User: The target is a DUF6972 domain-containing protein from Cyanophyceae, possibly just one domain of it.

Target sequence: MQRLLQREGFVHVFNDEATMLRVAQAIIENGEFTGIIRNNERYGLYFASAIGYRIDINGSQIPLHYGEIKVTGDKYHVIPRTRPSQ

Starting antibody Fv: VH: QVQLVQSGAEVKKPGASVKVSCRASGYLSLDDNISWVRQAPGQGLEWMGWISLDDRETDYSQKLQGRVTMTTDTSTNTVYMELRTLQSDDTAVYYCARSSSKGGVRGGGIPMDVWGQGTTVTVSS VL: DVVMTQSPLSLPVTLGQPASISCRSSQSRNEKYLPLFLNWFQQGPGQSPRRLIYKASNRASGVPDRFSGSGSGTDFTLKISRVEAEDVGVYYCMQNMQTPYTFGGGTKVEIK

A model of the two together, with the target as the first chain:
């Protein structure tokens, strides 16, 4: 996290692991297709409560309400965002 | 209301690099993406790639993979596109274009709702 | 890469008459979603492109209602109900479903 923040200027984090797992499951069950980027299918959902935060190098925090799964074969990676990848 | 202002025209020799800037005037959300699209003289539009402002994710056209790099400077609301190892068929007008998250959640956002004025890059020996 | 095939490539029209432009996609993966990612752009002479239609049938803000988009599956159409002098230019369909995003070859609309 700290190395990414120094290199990228910000980082996206889930509130906790339990939130990440609930978000992933919700998207698996009900996620909407939002495209194919670098051969990975993308699916996501909006959530009423913040599921995580974008934290910049200044310590500013923006709540994140969109969960996204990137799918390659049988594997997936879930990230919190403000909106779908485009 | 966002406007995209690009850097001025460039003349380059084969083998050189060019770095085109695209500065947003007005508000540019971290939710937005910037695409780069080029148009060779008398030809159609060719998508080069995009960069996501919120996590700096990029995807480049396979044709240009290895020669193109897109970067951001959030402090100045500027996106850069660098194209290396220029050849004569890289002669084109280069556009930046913003994709907006406004317009709904299904199918992602709305691509390329604001376009820069274009930057002419001429590659000649 | 997904190929977007437009026809015709050149479309001379008489002022006040309708125009119709076809776009077909080679998309085979997840193609049922393609209408959500099908866009039309207009480029007047010497100008930057501008967005006309998004998600197959939605007019962008400020686009006159004489422009309409339709289609399903992999076949799409842009129609101009009555062509005006300001409609001269090149029209491009574009898919943003799968990177690399791809444009059609363009259709040049001219007043004859």

Where is the site?

Reply: It spans the strand from Glu32 to Ile37, the loop at Arg38, the tail from Arg81 to Gln86, and nearby Phe10, His12 and Arg54. Target residues have no prefix, while H: and L: mark the antibody's heavy and light chains, each numbered sequentially. Every structure and outcome here comes from computation, not laboratory measurement.

User: Taking the best design so far as the baseline, how does H:p.Glu57Gln sort: stronger binder, weaker binder or no change?

Reply: A weaker binder, by prediction. H:Glu57 in CDR-H2 forms salt bridges with Arg38 and Arg42, whereas glutamine only grazes Lys70. The two side chains are similar in size, so the missing charge is the likely cause.

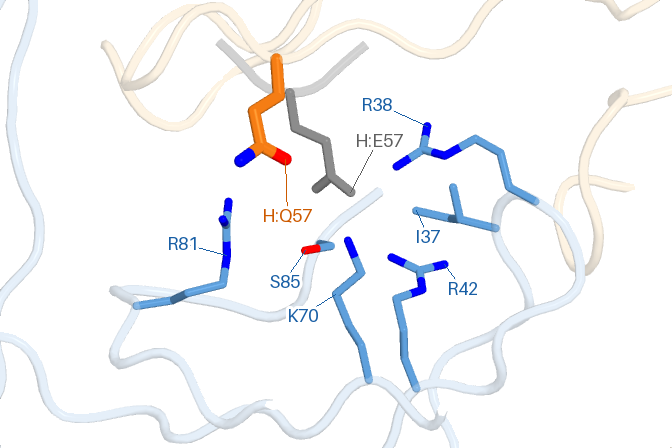
H:p.Glu57Gln near Arg38, Arg42 and Lys70, with the old side chain gray, the new one orange and target residues blue. The close-ups each come from a single predicted structure, whose polar contacts are dashed; the description keeps to bonds found in a majority of the models.

User: Does H:p.Ser52Arg bind more tightly or more loosely than the baseline?

Reply: Neither; predicted binding is about the same. The CDR-H2 serine hydrogen-bonds to Arg81 and Arg83. Arginine rests against Arg81 and hydrogen-bonds to Ser85, which may offset bringing its positive charge close to Arg42 and Arg81.

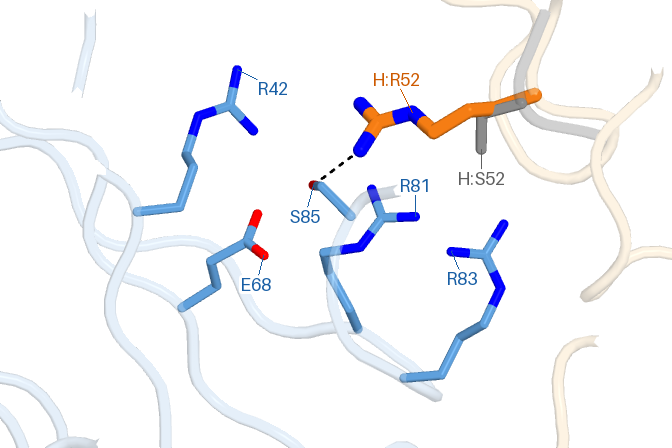
H:p.Ser52Arg with Arg42, Arg81, Arg83 and Ser85.

User: What is the expected effect of H:p.Asp54Leu?

Reply: It is expected to diminish binding. This CDR-H2 aspartate pairs with Arg54 and Arg81. Leucine lies against Phe10 and His12 instead, and that nonpolar contact apparently cannot repay the lost salt bridges.

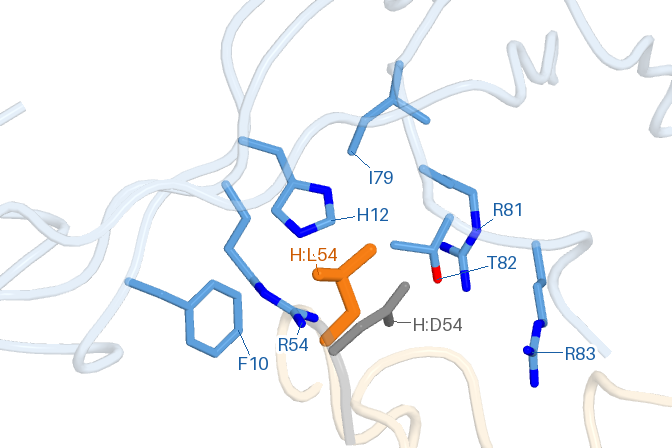
H:p.Asp54Leu with Phe10, His12, Arg54 and Arg81.

User: What happens with H:p.Asp54Thr + L:p.Phe37Ile?

Reply: Predicted binding drops sharply, and no reliable pose emerges. The design gives up the acid facing Arg54 and Arg81, along with the CDR-L1 ring covering Phe33, Thr34 and Gly35. Either loss could matter.

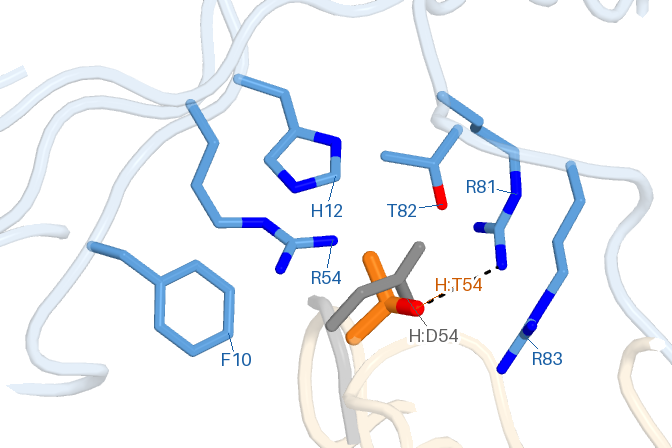
H:p.Asp54Thr with Arg54, Arg81 and Thr82.

User: Does H:p.Asp59Glu give better affinity than the baseline?

Reply: No, about equal predicted affinity. Both acids at this CDR-H2 position sit against Ile37 and Arg38. Glutamate trades a hydrogen bond to the Arg38 backbone for a salt bridge with its side chain, seemingly an even exchange.

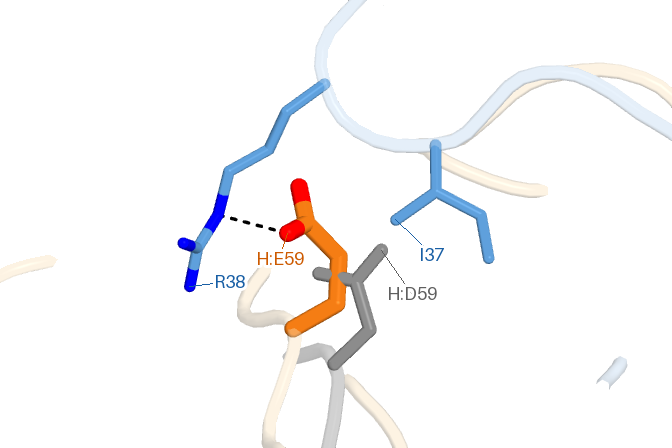
H:p.Asp59Glu with Ile37 and Arg38.

User: Does H:p.Gly108Asn + L:p.Gln98Tyr raise, lower or preserve binding?

Reply: It lowers predicted binding greatly, leaving the complex's arrangement uncertain. H:Gly108 in CDR-H3 skims Thr34, Pro84 and Gln86, while L:Gln98 in CDR-L3 leans on Ile36. Both replacements add bulk, but neither can be singled out.

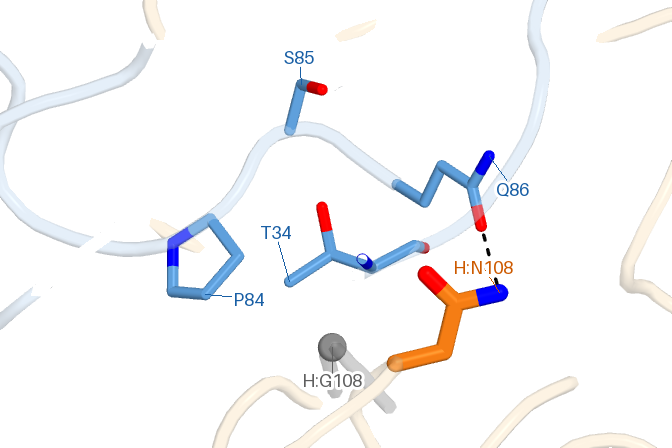
H:p.Gly108Asn with Thr34, Pro84 and Gln86.

User: Is H:p.Asp55Trp + H:p.Glu57Trp a stronger binder, a weaker one or unchanged?

Reply: Much weaker in the prediction, with no dependable pose. H:Asp55 touches Phe10 and pairs with Arg81, and H:Glu57 pairs with Arg38 and Arg42. Large neutral rings probably suit this positively charged surface poorly.

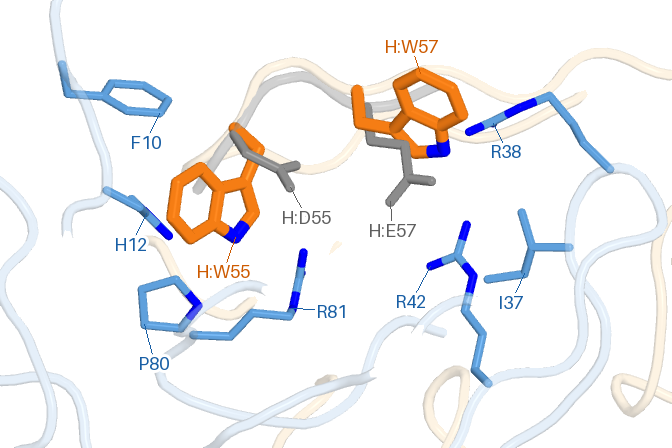
H:p.Asp55Trp + H:p.Glu57Trp laid onto the baseline's pose, with Phe10, Arg38, Arg42 and Arg81.

User: Is binding tighter or looser with H:p.Gly108Glu?

Reply: Neither, as modelled. Glycine only brushes the target, and glutamate finds no lasting partner. An extra acid seems to add little unless it reaches a positive charge.

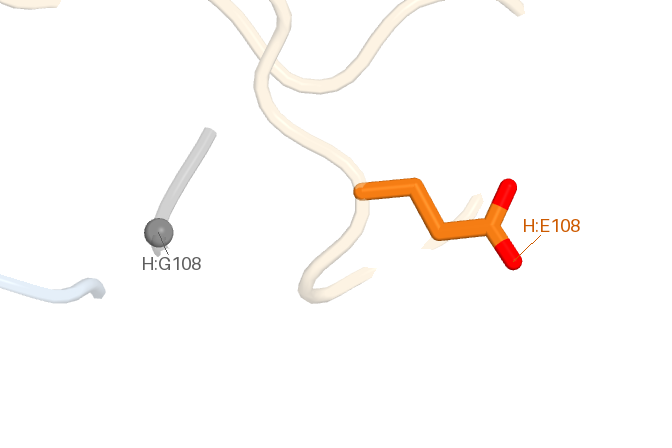
H:p.Gly108Glu with the old binder laid onto the new pose and no target residue close enough to draw.

User: What effect is expected from H:p.Asp54Tyr + H:p.Glu57Val?

Reply: It is expected to diminish binding greatly, and the placement becomes unreliable. The acids that pair with Arg54, Arg81, Arg38 and Arg42 are gone. The result fits the earlier setbacks from neutralizing each position alone.

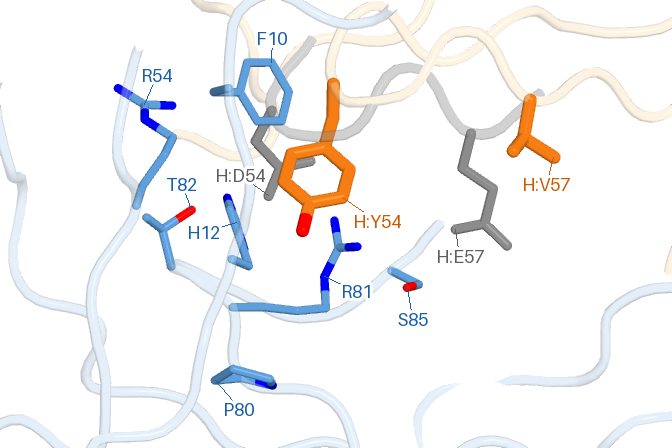
H:p.Asp54Tyr + H:p.Glu57Val with Phe10, His12, Arg54 and Arg81.

User: Suppose I introduce H:p.Asp54Glu + H:p.Arg56Leu. What happens?

Reply: Predicted binding increases, and this becomes the baseline. The longer acid keeps the Arg81 salt bridge, exchanges the one with Arg54 for a hydrogen bond from its own backbone, rests on His12 and hydrogen-bonds to Thr82. H:Leu56 retains contact with Phe10 but loses arginine's bond to the Glu8 backbone. Better reach and less positive charge may both help, though the credit cannot be divided.

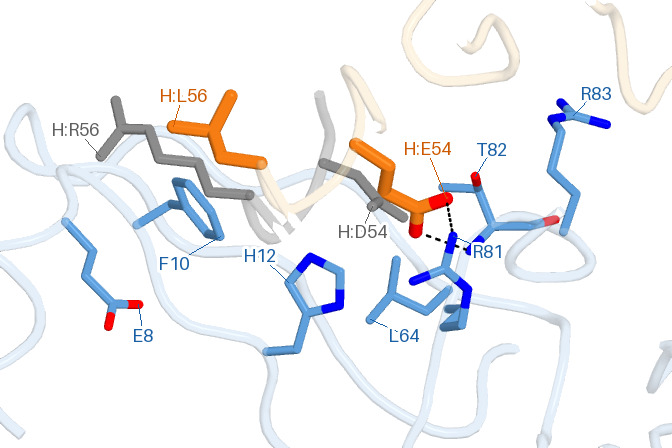
H:p.Asp54Glu + H:p.Arg56Leu with Glu8, Phe10, His12, Arg81 and Thr82.

User: Does H:p.Ser101Leu improve on that baseline's affinity?

Reply: Yes, predicted affinity is better, so this change is carried forward too. Serine in CDR-H3 touches Arg83, and leucine extends the contact to Gln86. In CDR-H1, H:Asn33 and the backbones of H:Leu30 and H:Asp32 gain hydrogen bonds to Arg83, although H:Asp31 loses its salt bridge there. Leucine may help seat the target's tail.

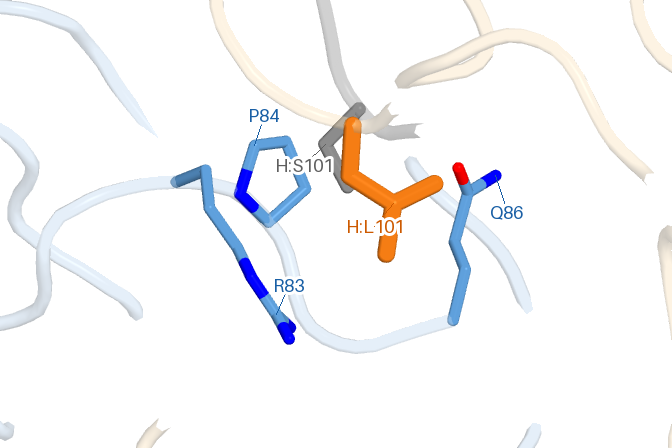
H:p.Ser101Leu with Arg83, Pro84 and Gln86.

User: Is binding raised, lowered or preserved by H:p.Asp32Gly + L:p.Tyr101His?

Reply: Lowered, according to the prediction. Glycine loses the backbone hydrogen bond that H:Asp32 makes to Arg83, perhaps by loosening CDR-H1. In CDR-L3, histidine bonds to the Gln86 side chain where tyrosine bonds to its backbone. Either change could be responsible.

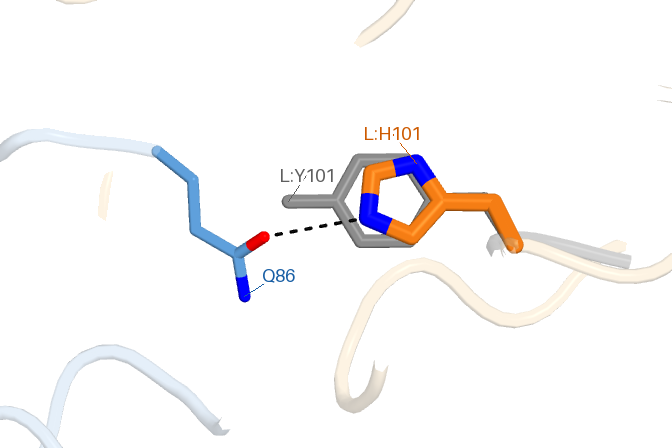
L:p.Tyr101His with Gln86.

User: Where does H:p.Gly104Gln + H:p.Gly108Leu fall: stronger, weaker or unchanged?

Reply: Weaker, as predicted. Both CDR-H3 glycines lie at the fringe of the interface. H:Gln104 makes no stable contact and H:Leu108 meets Thr34, while CDR-H1 loses hydrogen bonds to Arg83. The loop may shift, though glutamate is tolerated at H:108, so glycine there is not essential.

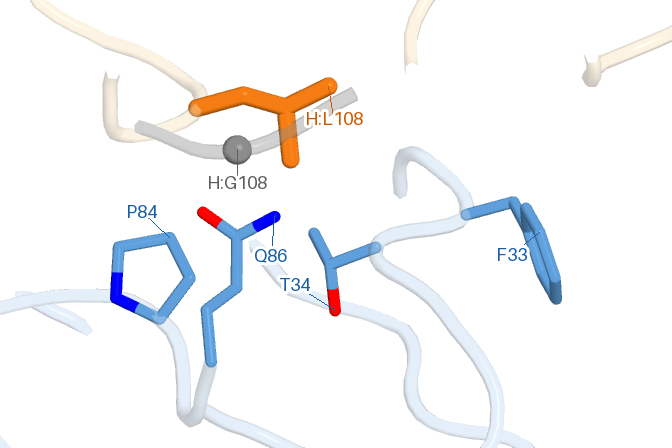
H:p.Gly108Leu with Phe33, Thr34, Pro84 and Gln86.

User: Does L:p.Thr99Ile bind more tightly or more loosely?

Reply: Far more loosely in the prediction, without a trustworthy pose. This CDR-L3 threonine pairs backbone to backbone with Ile36, touches Ile37 and hydrogen-bonds to the Arg38 backbone. Isoleucine is also branched but larger and lacks the hydroxyl, suggesting that a small polar side chain secures this strand.

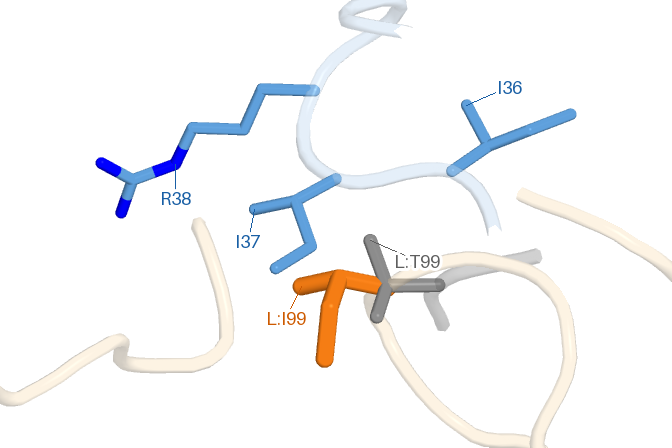
L:p.Thr99Ile with Ile36, Ile37 and Arg38.

User: What should I expect from H:p.Asn33Val?

Reply: Expect greatly diminished binding. The CDR-H1 asparagine hydrogen-bonds to Arg83 and the Gln86 backbone. Valine's side chain can do neither, and nearby bonds to those residues vanish too, so the amide probably organizes the grip on the tail.

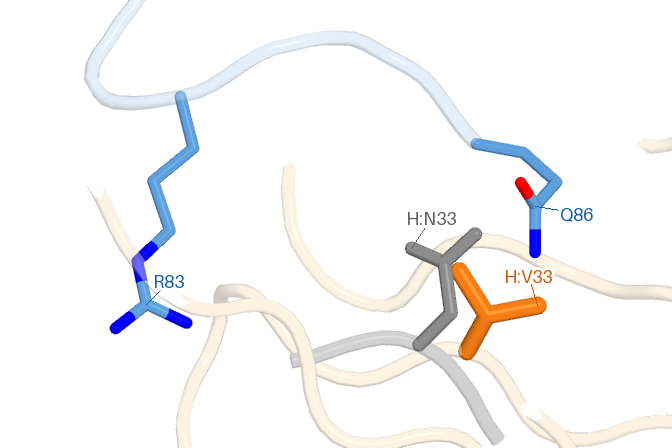
H:p.Asn33Val with Arg83 and Gln86.

User: What happens to binding with H:p.Glu54Asn + L:p.Met97Leu?

Reply: Predicted binding falls steeply. Asparagine keeps hydrogen bonds to Arg54 and Thr82 but loses the baseline's salt bridges with Arg81 and Arg83. In CDR-L3, leucine preserves the backbone pairing with Ile36 but not methionine's contact with Phe33. Charge loss fits the other results at H:54, though the light-chain change may contribute.

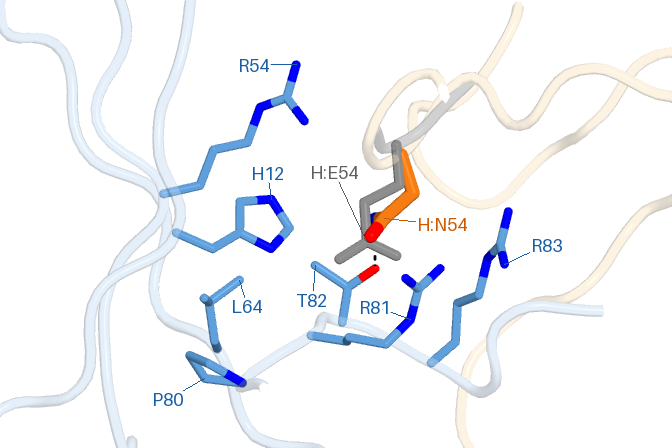
H:p.Glu54Asn with His12, Arg54, Arg81, Thr82 and Arg83.

User: Does H:p.Asp59Lys give better affinity?

Reply: No, much poorer predicted affinity, and no convincing pose. In this baseline, H:Asp59 touches Ile37 and forms a salt bridge with Arg38. Since the longer glutamate is tolerated, repulsion between lysine and Arg38 is a likelier explanation than length.

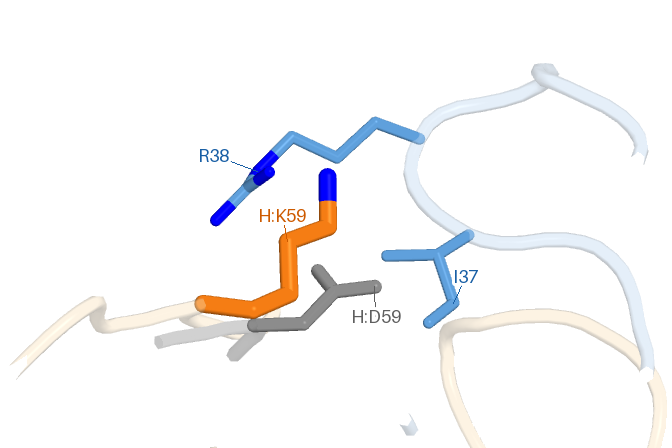
H:p.Asp59Lys with Ile37 and Arg38.

User: Does H:p.Ser52Thr + H:p.Val105Thr raise, lower or preserve binding?

Reply: It lowers predicted binding greatly. H:Ser52 hydrogen-bonds to Arg83, and H:Val105 in CDR-H3 grazes Glu32 and Thr34. Neither threonine holds a contact, and CDR-H1 loses bonds to Thr82 and Arg83. The contacts do not fully explain so large a drop, particularly as arginine is tolerated at H:52 in the starting design.

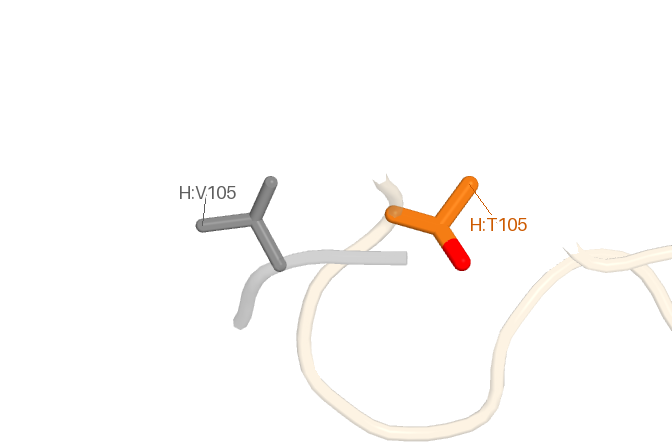
H:p.Val105Thr with the old binder laid onto the new pose and no target residue close enough to draw.

User: Which design is best overall?

Reply: It is H:p.Asp54Glu + H:p.Arg56Leu + H:p.Ser101Leu, predicted to bind far better than the start, with a confidently modelled interface.

Its sequence: VH: QVQLVQSGAEVKKPGASVKVSCRASGYLSLDDNISWVRQAPGQGLEWMGWISLEDLETDYSQKLQGRVTMTTDTSTNTVYMELRTLQSDDTAVYYCARSSLKGGVRGGGIPMDVWGQGTTVTVSS VL: DVVMTQSPLSLPVTLGQPASISCRSSQSRNEKYLPLFLNWFQQGPGQSPRRLIYKASNRASGVPDRFSGSGSGTDFTLKISRVEAEDVGVYYCMQNMQTPYTFGGGTKVEIK

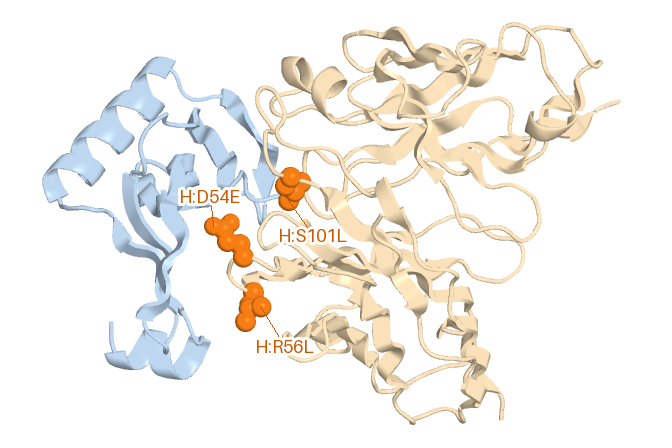
The whole final complex, with the target pale blue, the binder pale orange and the changed side chains as orange spheres.

User: What does this target want from a binder?

Reply: The predictions favor an acidic CDR-H2 facing the arginines: H:Glu54 and H:Asp55 toward Arg81, and H:Glu57 and an acid at H:59 toward Arg38. Glutamate at H:54 is favored together with leucine at H:56, which lies against Phe10.

At the tail, they favor H:Asn33 for hydrogen bonding and H:Leu101 for nonpolar contact with Arg83 and Gln86. Along the strand from Phe33 to Ile37, they favor the small, polar L:Thr99. L:Phe37, L:Met97 and L:Gln98 also line that strand, but their individual importance is unresolved.

They argue against neutralizing H:54 or H:57, putting a positive charge at H:59, or making H:33 or L:99 hydrophobic. Enlarging the CDR-H3 glycines shows no predicted benefit.